Edits to a minibinder for UPF0102 protein C4546_03240

The target is UPF0102 protein C4546_03240, from the Parcubacteria group.

Target sequence: MFGRPISFCLGFSEINVGKTQIQGQRGEKLAAEYLQKQGLKIIAKNVRTPFGELDLVCKKGANWIFVEVKARNSKTFGNPEDALLGNKLGRLKQSIDWFVSTRNLSQAYQLDALLIENPEKAPKFLWLKNIS

Starting binder sequence: MKLTKKEELKFLLAVADTLEFDEKETGKPLSEKEVRKIGKKHKEFYKKRTGKDAPPLNGVVKDKNGEWVVKSRYLLQ

The predicted pose of the binder on its target:
């Protein structure tokens, strides 16, 4: 089975082409590999909803874990957890609700963040669990 | 209330992703009846959450390789 049809034609992606898009795709690949080594099964990537996109949909046993991936080339100022506050979190919750409800899944799920520093060279991972 | 073209595309892509997810979970193609049931559920949930009527699903189709896609005329220019 080949990849998803939208990704087949790069010019038809809702993701704008450019430097940021390339770094995001690399960061998500690194995230998936890291999480698999930590025992998570990657169920889906880049799931589209009317409210936004879900980066990684994972399972650990029977538990659904939704992981938001953030990659950066250097340490940023401030607390990494603060980068996820505000309207972004609300849209992530709406997207998860859509995913769960439209697929008749359990309401028991967890939202995590995975921060990746220096994804291009010697990446370091910070996995923040249960950030909702 | 009338959706923008961007809103319409997002809904159609969301439906396509659900159909692909379900086919991967079962390992078998969905029947026409199952596809219609999934589509109806998506339209109902969309109306409940947004207050807007969902667009028709005729833009969501299988391509020559059996993958669920949105017709190119619905993609933003």

Every structure and outcome here is a computed prediction, and none rests on a binding measurement.

Variant 1. The starting design is the baseline. Binder F45, in the second helix, rests against target W98 and S101. What does F45A do?

Result: The variant ranks far worse, and the prediction no longer places the binder reliably. Alanine keeps only a methyl group where the ring was, so the likely cost is a broad nonpolar contact with the target's tryptophan.

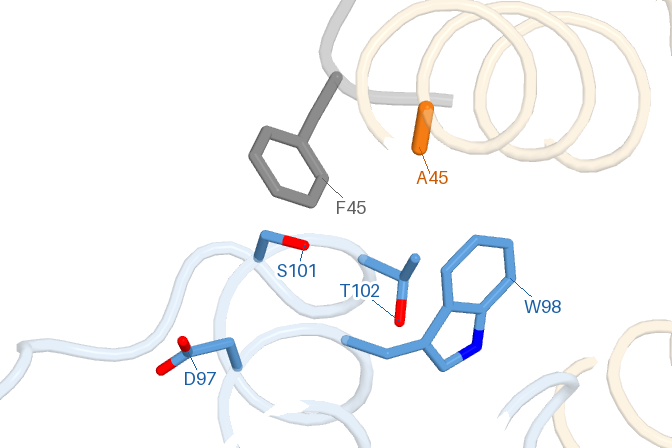
F45A near target D97, W98, S101 and T102, with the old side chain in gray, the new one in orange and target residues in blue. Throughout, dashed lines are the polar contacts of just the one model drawn; some don't hold up in repeat predictions, and the text doesn't count them.

Variant 2. Binder A14, in the first helix, lies against target T49, P50 and W98. How does A14L fare?

Result: It ranks far worse, with no dependable binding arrangement. An alanine that already touches the target leaves little spare room, and leucine probably pushes the two surfaces apart.

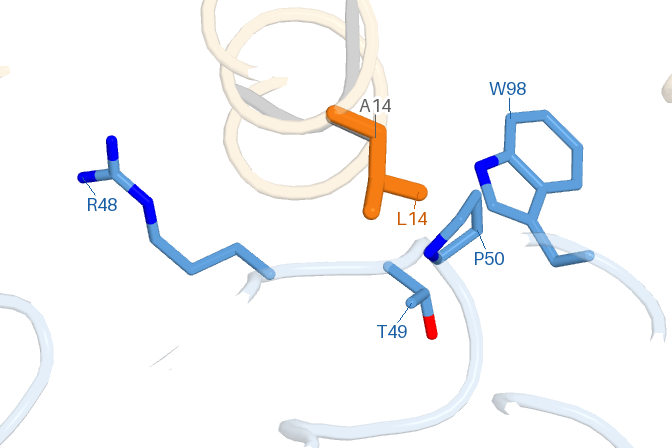
A14L, laid onto the baseline's pose, beside target R48, T49, P50 and W98.

Variant 3. Binder K24, in the first helix, has no lasting contact with the target. What follows from K24L?

Result: The ranking is worse. Leucine finds no steady partner either, but the binder shifts: its F21 loses target F99 and R103, and its K41 loses a hydrogen bond to the backbone of target S101. The effect seems indirect, and contacts at position 24 do not explain it.

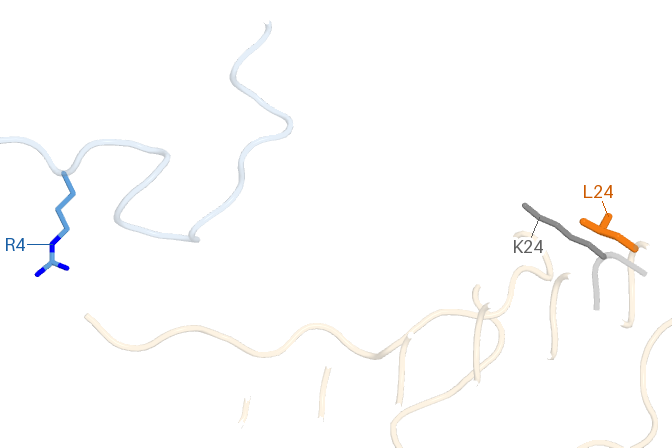
K24L shown with target R4.

Variant 4. Binder F11, in the first helix, leans on target W98. How does F11I compare with the baseline?

Result: This edit ranks far worse and leaves the binder's placement uncertain. Isoleucine is nonpolar too, but it is shorter and branches close to the backbone. The site probably needs the reach or flat face of a ring.

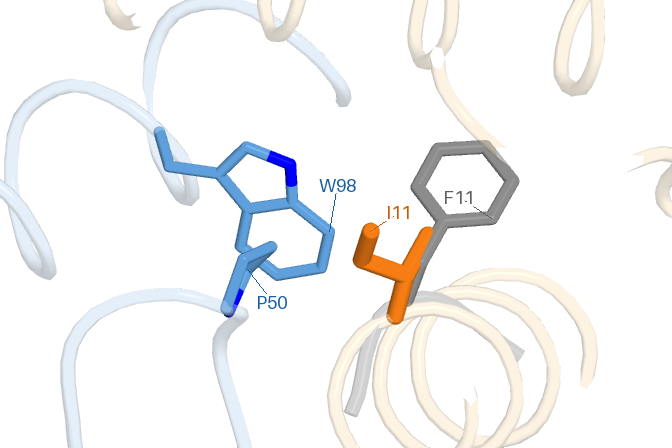
F11I beside target P50 and W98.

Variant 5. Binder S72 sits in a loop and makes no consistent target contact. What happens with S72F?

Result: The design ranks worse. The new ring only grazes target S13, E14 and I15. As the binder moves, its L13 gains target V17 and its V69 gains target N16. These added contacts do not account for the drop, but they show that touching more of the target need not help.

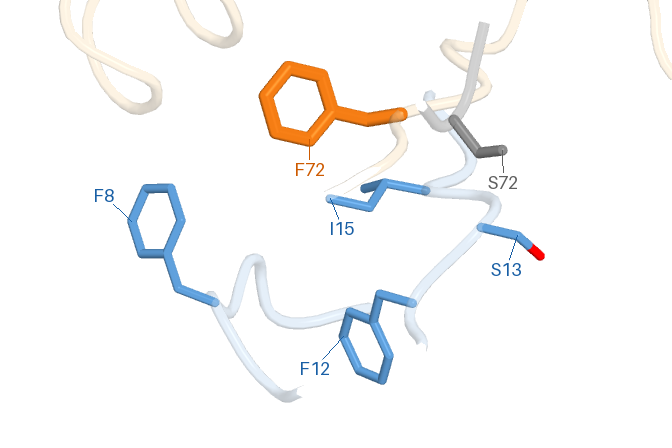
S72F with target F8, F12, S13 and I15.

Variant 6. Binder D17, in the first helix, lies against target R48, forms a salt bridge with it and hydrogen-bonds to its backbone. What is the effect of D17E?

Result: It ranks worse. Glutamate keeps the salt bridge and the contact with R48, and also reaches target V17, but the backbone hydrogen bond is gone. In the shifted complex, binder K41 also loses its bond to target S101. The extra methylene probably carries the acid group too far to serve both side chain and backbone of R48.

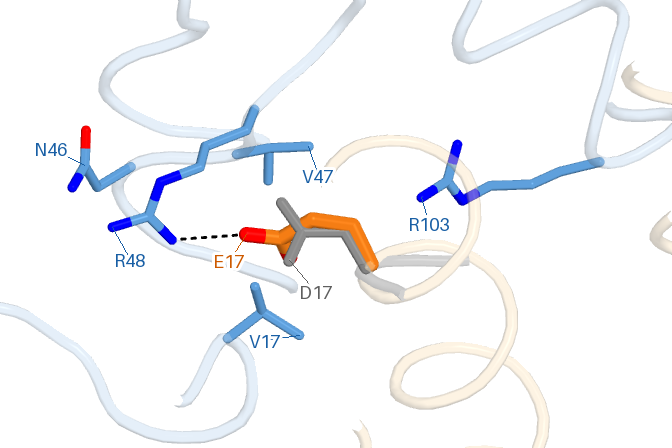
D17E with target V17, N46, V47, R48 and R103, the old binder laid onto the new pose.

Variant 7. Binder F21, in the first helix, nestles among target I43, W64, F99 and R103. Where does F21Q rank?

Result: Far worse than the baseline. Glutamine merely brushes target I43 and A44. The binder repositions, with its F45, S72 and L75 picking up target T102, F12 and I15 respectively, while its K41 loses the bond to target S101. A polar amide is probably a poor substitute for a ring in this largely hydrophobic patch.

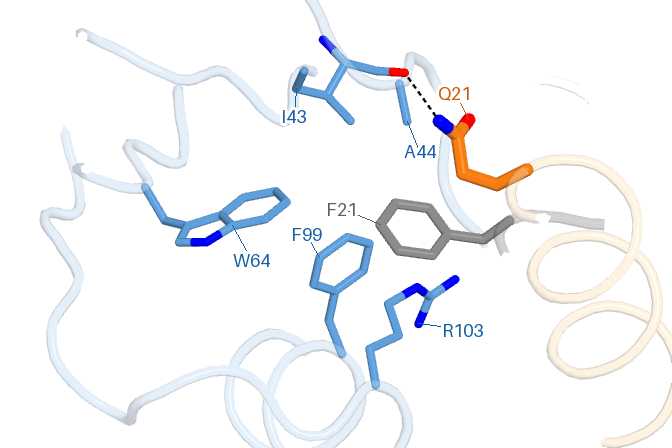
F21Q among target I43, A44, W64, F99 and R103.

Variant 8. Binder K41, in the second helix, hydrogen-bonds to target N104 and the backbone of target S101. What comes of K41L?

Result: The variant ranks worse. Leucine touches target T102 but cannot donate side-chain hydrogen bonds, and binder D17 loses its close packing with target R48 as the complex adjusts. Here, where a target helix gives way to a loop, a polar donor appears more useful than a nonpolar contact.

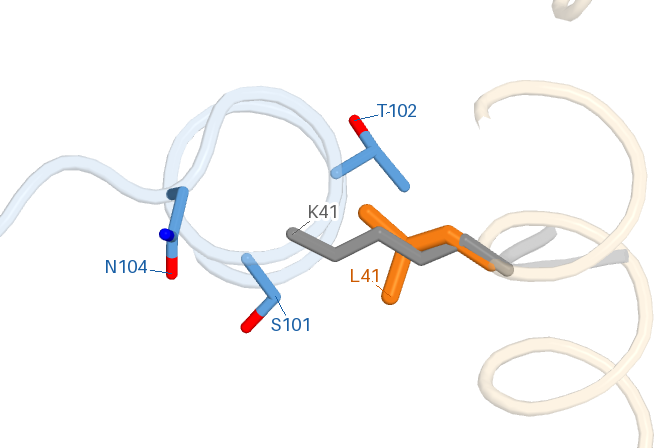
K41L near target S101, T102 and N104.

Variant 9. Binder L9, in the first helix, has no regular partner on the target. How does L9V do?

Result: The ranking is about the same, so the edit is not kept. The binder's placement changes, but valine also stays out of steady contact. One nonpolar residue can apparently stand in for another here.

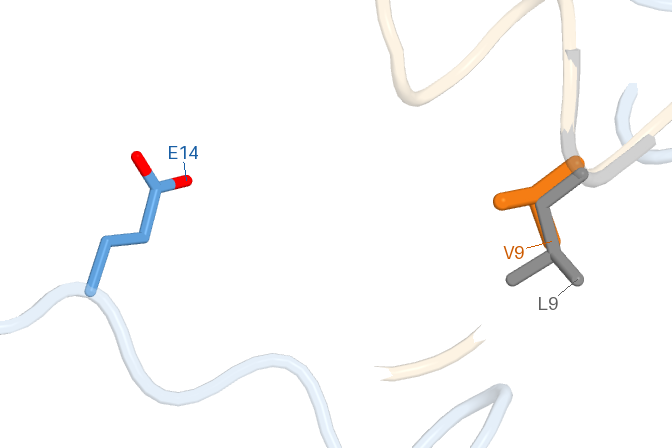
L9V shown with target E14.

Variant 10. Binder E20, also in the first helix, makes no persistent target contact. What does E20Q do?

Result: It ranks roughly level with the baseline and is set aside. The binder shifts, and glutamine likewise finds no lasting partner. The negative charge at this position seems to contribute little.

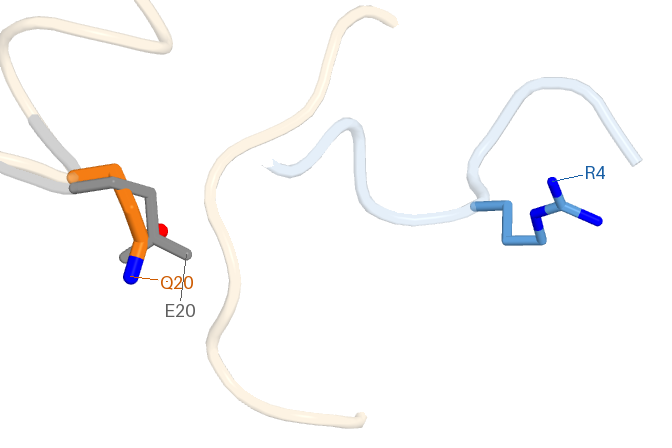
E20Q shown with target R4.

Variant 11. Binder D17 engages target R48 through side-chain contact, a salt bridge and a backbone hydrogen bond. How does D17N compare?

Result: It ranks worse. Asparagine keeps the contact and the backbone bond but, being neutral, gives up the salt bridge. The binder moves, its F45 gaining target T102 and its K41 losing the bond to target S101. Glutamate kept the charge and asparagine keeps the length, which suggests that this position needs both.

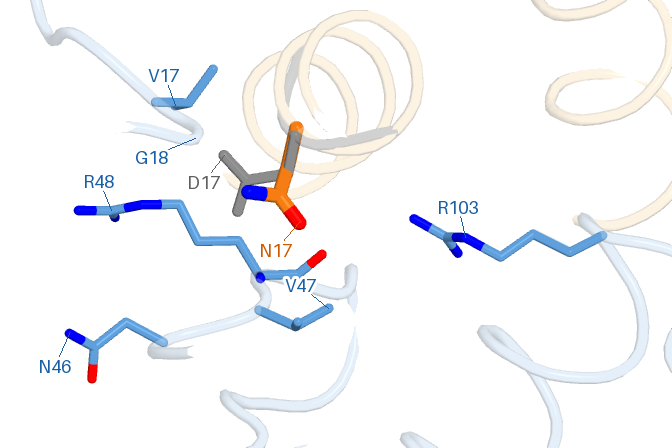
D17N with target V17, G18, N46, V47, R48 and R103, the old binder laid onto the new pose.

Variant 12. Binder F45 sits against target W98 and S101. What happens with F45H?

Result: The design ranks far worse. Histidine still touches W98, reaches target T102 and hydrogen-bonds to target D97, but it leaves S101, and binder K41 loses its bond there as the binder shifts. Together with F45A, this suggests a need for a large nonpolar ring, which a smaller polar one cannot meet even with an added hydrogen bond.

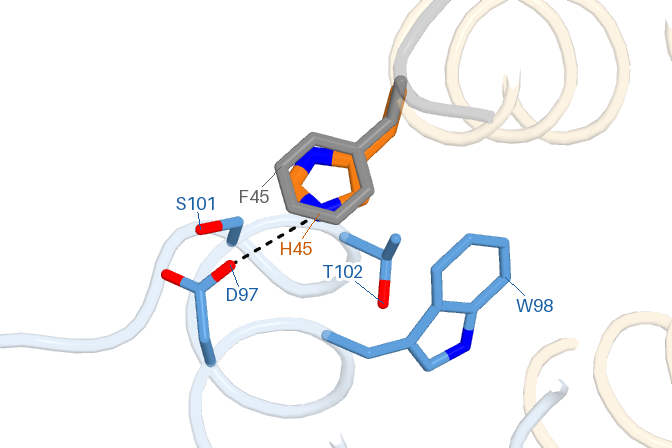
F45H near target D97, W98, S101 and T102.

Variant 13. Binder D22, in the first helix, holds no steady contact with the target. What follows from D22Y?

Result: It ranks better and becomes the new baseline. With the binder resettled, tyrosine lies against target R103 and hydrogen-bonds to the backbone of target T102. It probably spans a gap that aspartate could not, offering a ring to the arginine and a hydroxyl to the end of the target helix.

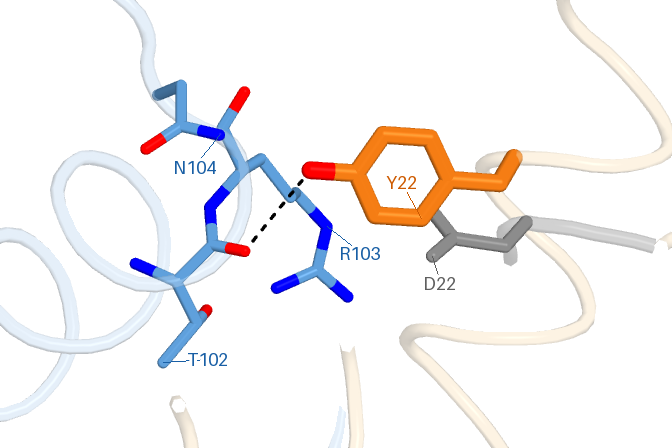
D22Y beside target T102, R103 and N104.

Variant 14. In the baseline carrying D22Y, binder D17 still touches target R48, with its salt bridge and backbone hydrogen bond. How does D17W fare?

Result: The ranking is far worse, and no trustworthy arrangement of the complex emerges. Tryptophan removes the charge and adds a great deal of bulk, probably too much for a site that suits a short acid.

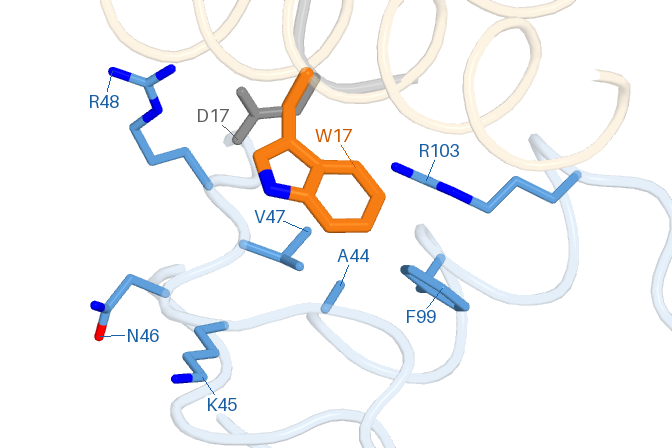
D17W, laid onto the baseline's pose, with target A44, K45, N46, V47, R48, F99 and R103.

Variant 15. Binder D17 makes those same contacts with target R48. What does D17N do with Y22 present?

Result: This time it ranks far worse. Asparagine only skims target N46, V47, R48 and R103, with neither the salt bridge nor the backbone bond. As the binder moves, its F21 loses target W64 and its Y22 loses the bond to target T102. The aspartate seems to hold the first helix in register for these other contacts, and the tyrosine does not make it dispensable.

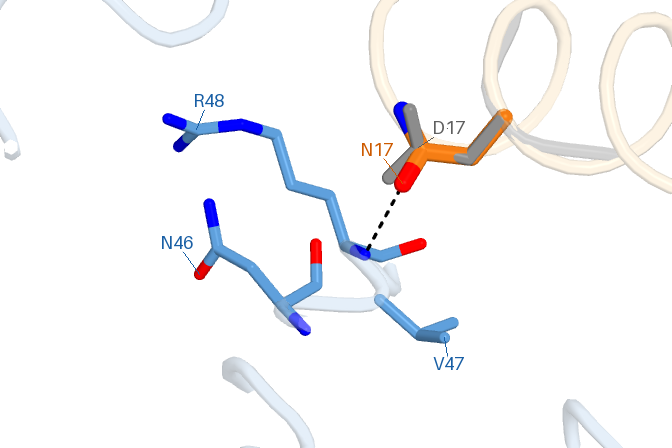
D17N with target N46, V47 and R48, the old binder laid onto the new pose.

Variant 16. Binder H42, in the second helix, touches target W98 and T102. What is the effect of H42S?

Result: The variant ranks better, so the baseline now carries D22Y and H42S. Serine keeps the contact with W98 and gives up T102. The binder shifts so that its F45 gains target F51 and its R49 lies against target D97, while its Y46 leaves target W98. The smaller side chain may let the second helix settle more comfortably on the target.

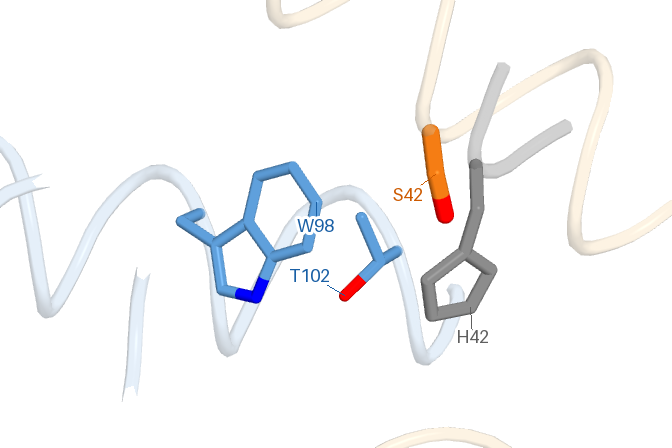
H42S beside target W98 and T102.

Variant 17. Binder A14 remains against target T49, P50 and W98. Where does A14G rank?

Result: About even with the baseline, and alanine stays. Glycine makes only faint contact with target R48, T49, P50 and W98, while a shift brings binder K10 and F11 onto target P50. Those contacts may offset the missing methyl. Set beside A14L, this suggests that small size is the main requirement.

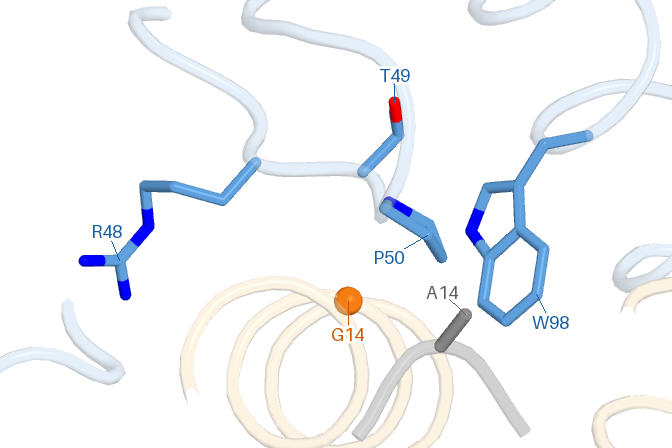
A14G near target R48, T49, P50 and W98.

The best design overall is variant 16, which carries D22Y and H42S and ranks far better than the start. Its interface is predicted with confidence, and in that model binder Y22 also hydrogen-bonds to target N104.

Final binder sequence: MKLTKKEELKFLLAVADTLEFYEKETGKPLSEKEVRKIGKKSKEFYKKRTGKDAPPLNGVVKDKNGEWVVKSRYLLQ

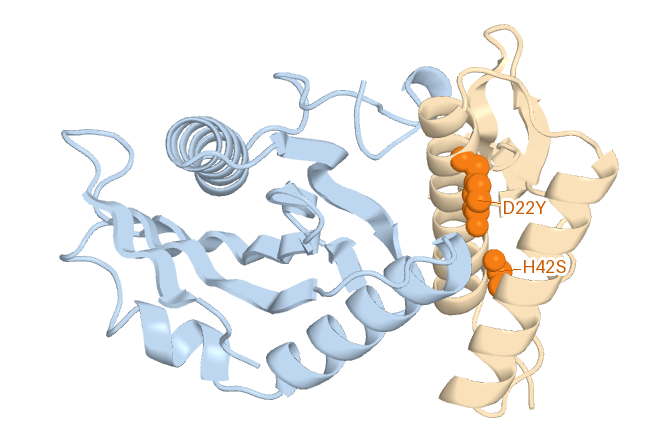
The final complex, with the target in pale blue, the binder in pale orange and the side chains that differ from the start as orange spheres.

What, then, does this target want from a binder? The predictions favor two helices gathered around target W98, with phenylalanine at binder positions 11 and 45 and small residues at 14 (alanine or glycine) and 42 (serine). A further phenylalanine at binder position 21 covers the patch formed by target W64, F99 and R103.

Around these nonpolar contacts, the predictions favor precisely placed polar groups. Aspartate at binder position 17 has both the length and the charge for target R48. Lysine at 41 and tyrosine at 22 supply hydrogen bonds to the backbone of target S101 and T102 and to target N104. Binder T18 hydrogen-bonds to target R103 and binder R49 pairs with target D97, though no variant tests either.

The predictions argue against replacing those phenylalanines with smaller or more polar residues, adding bulk at binder position 14, lengthening or neutralizing D17, and trading K41 for a nonpolar side chain. Away from the main contacts, conservative edits at binder positions 9 and 20 are tolerated, but leucine at 24 and phenylalanine at 72 are best avoided.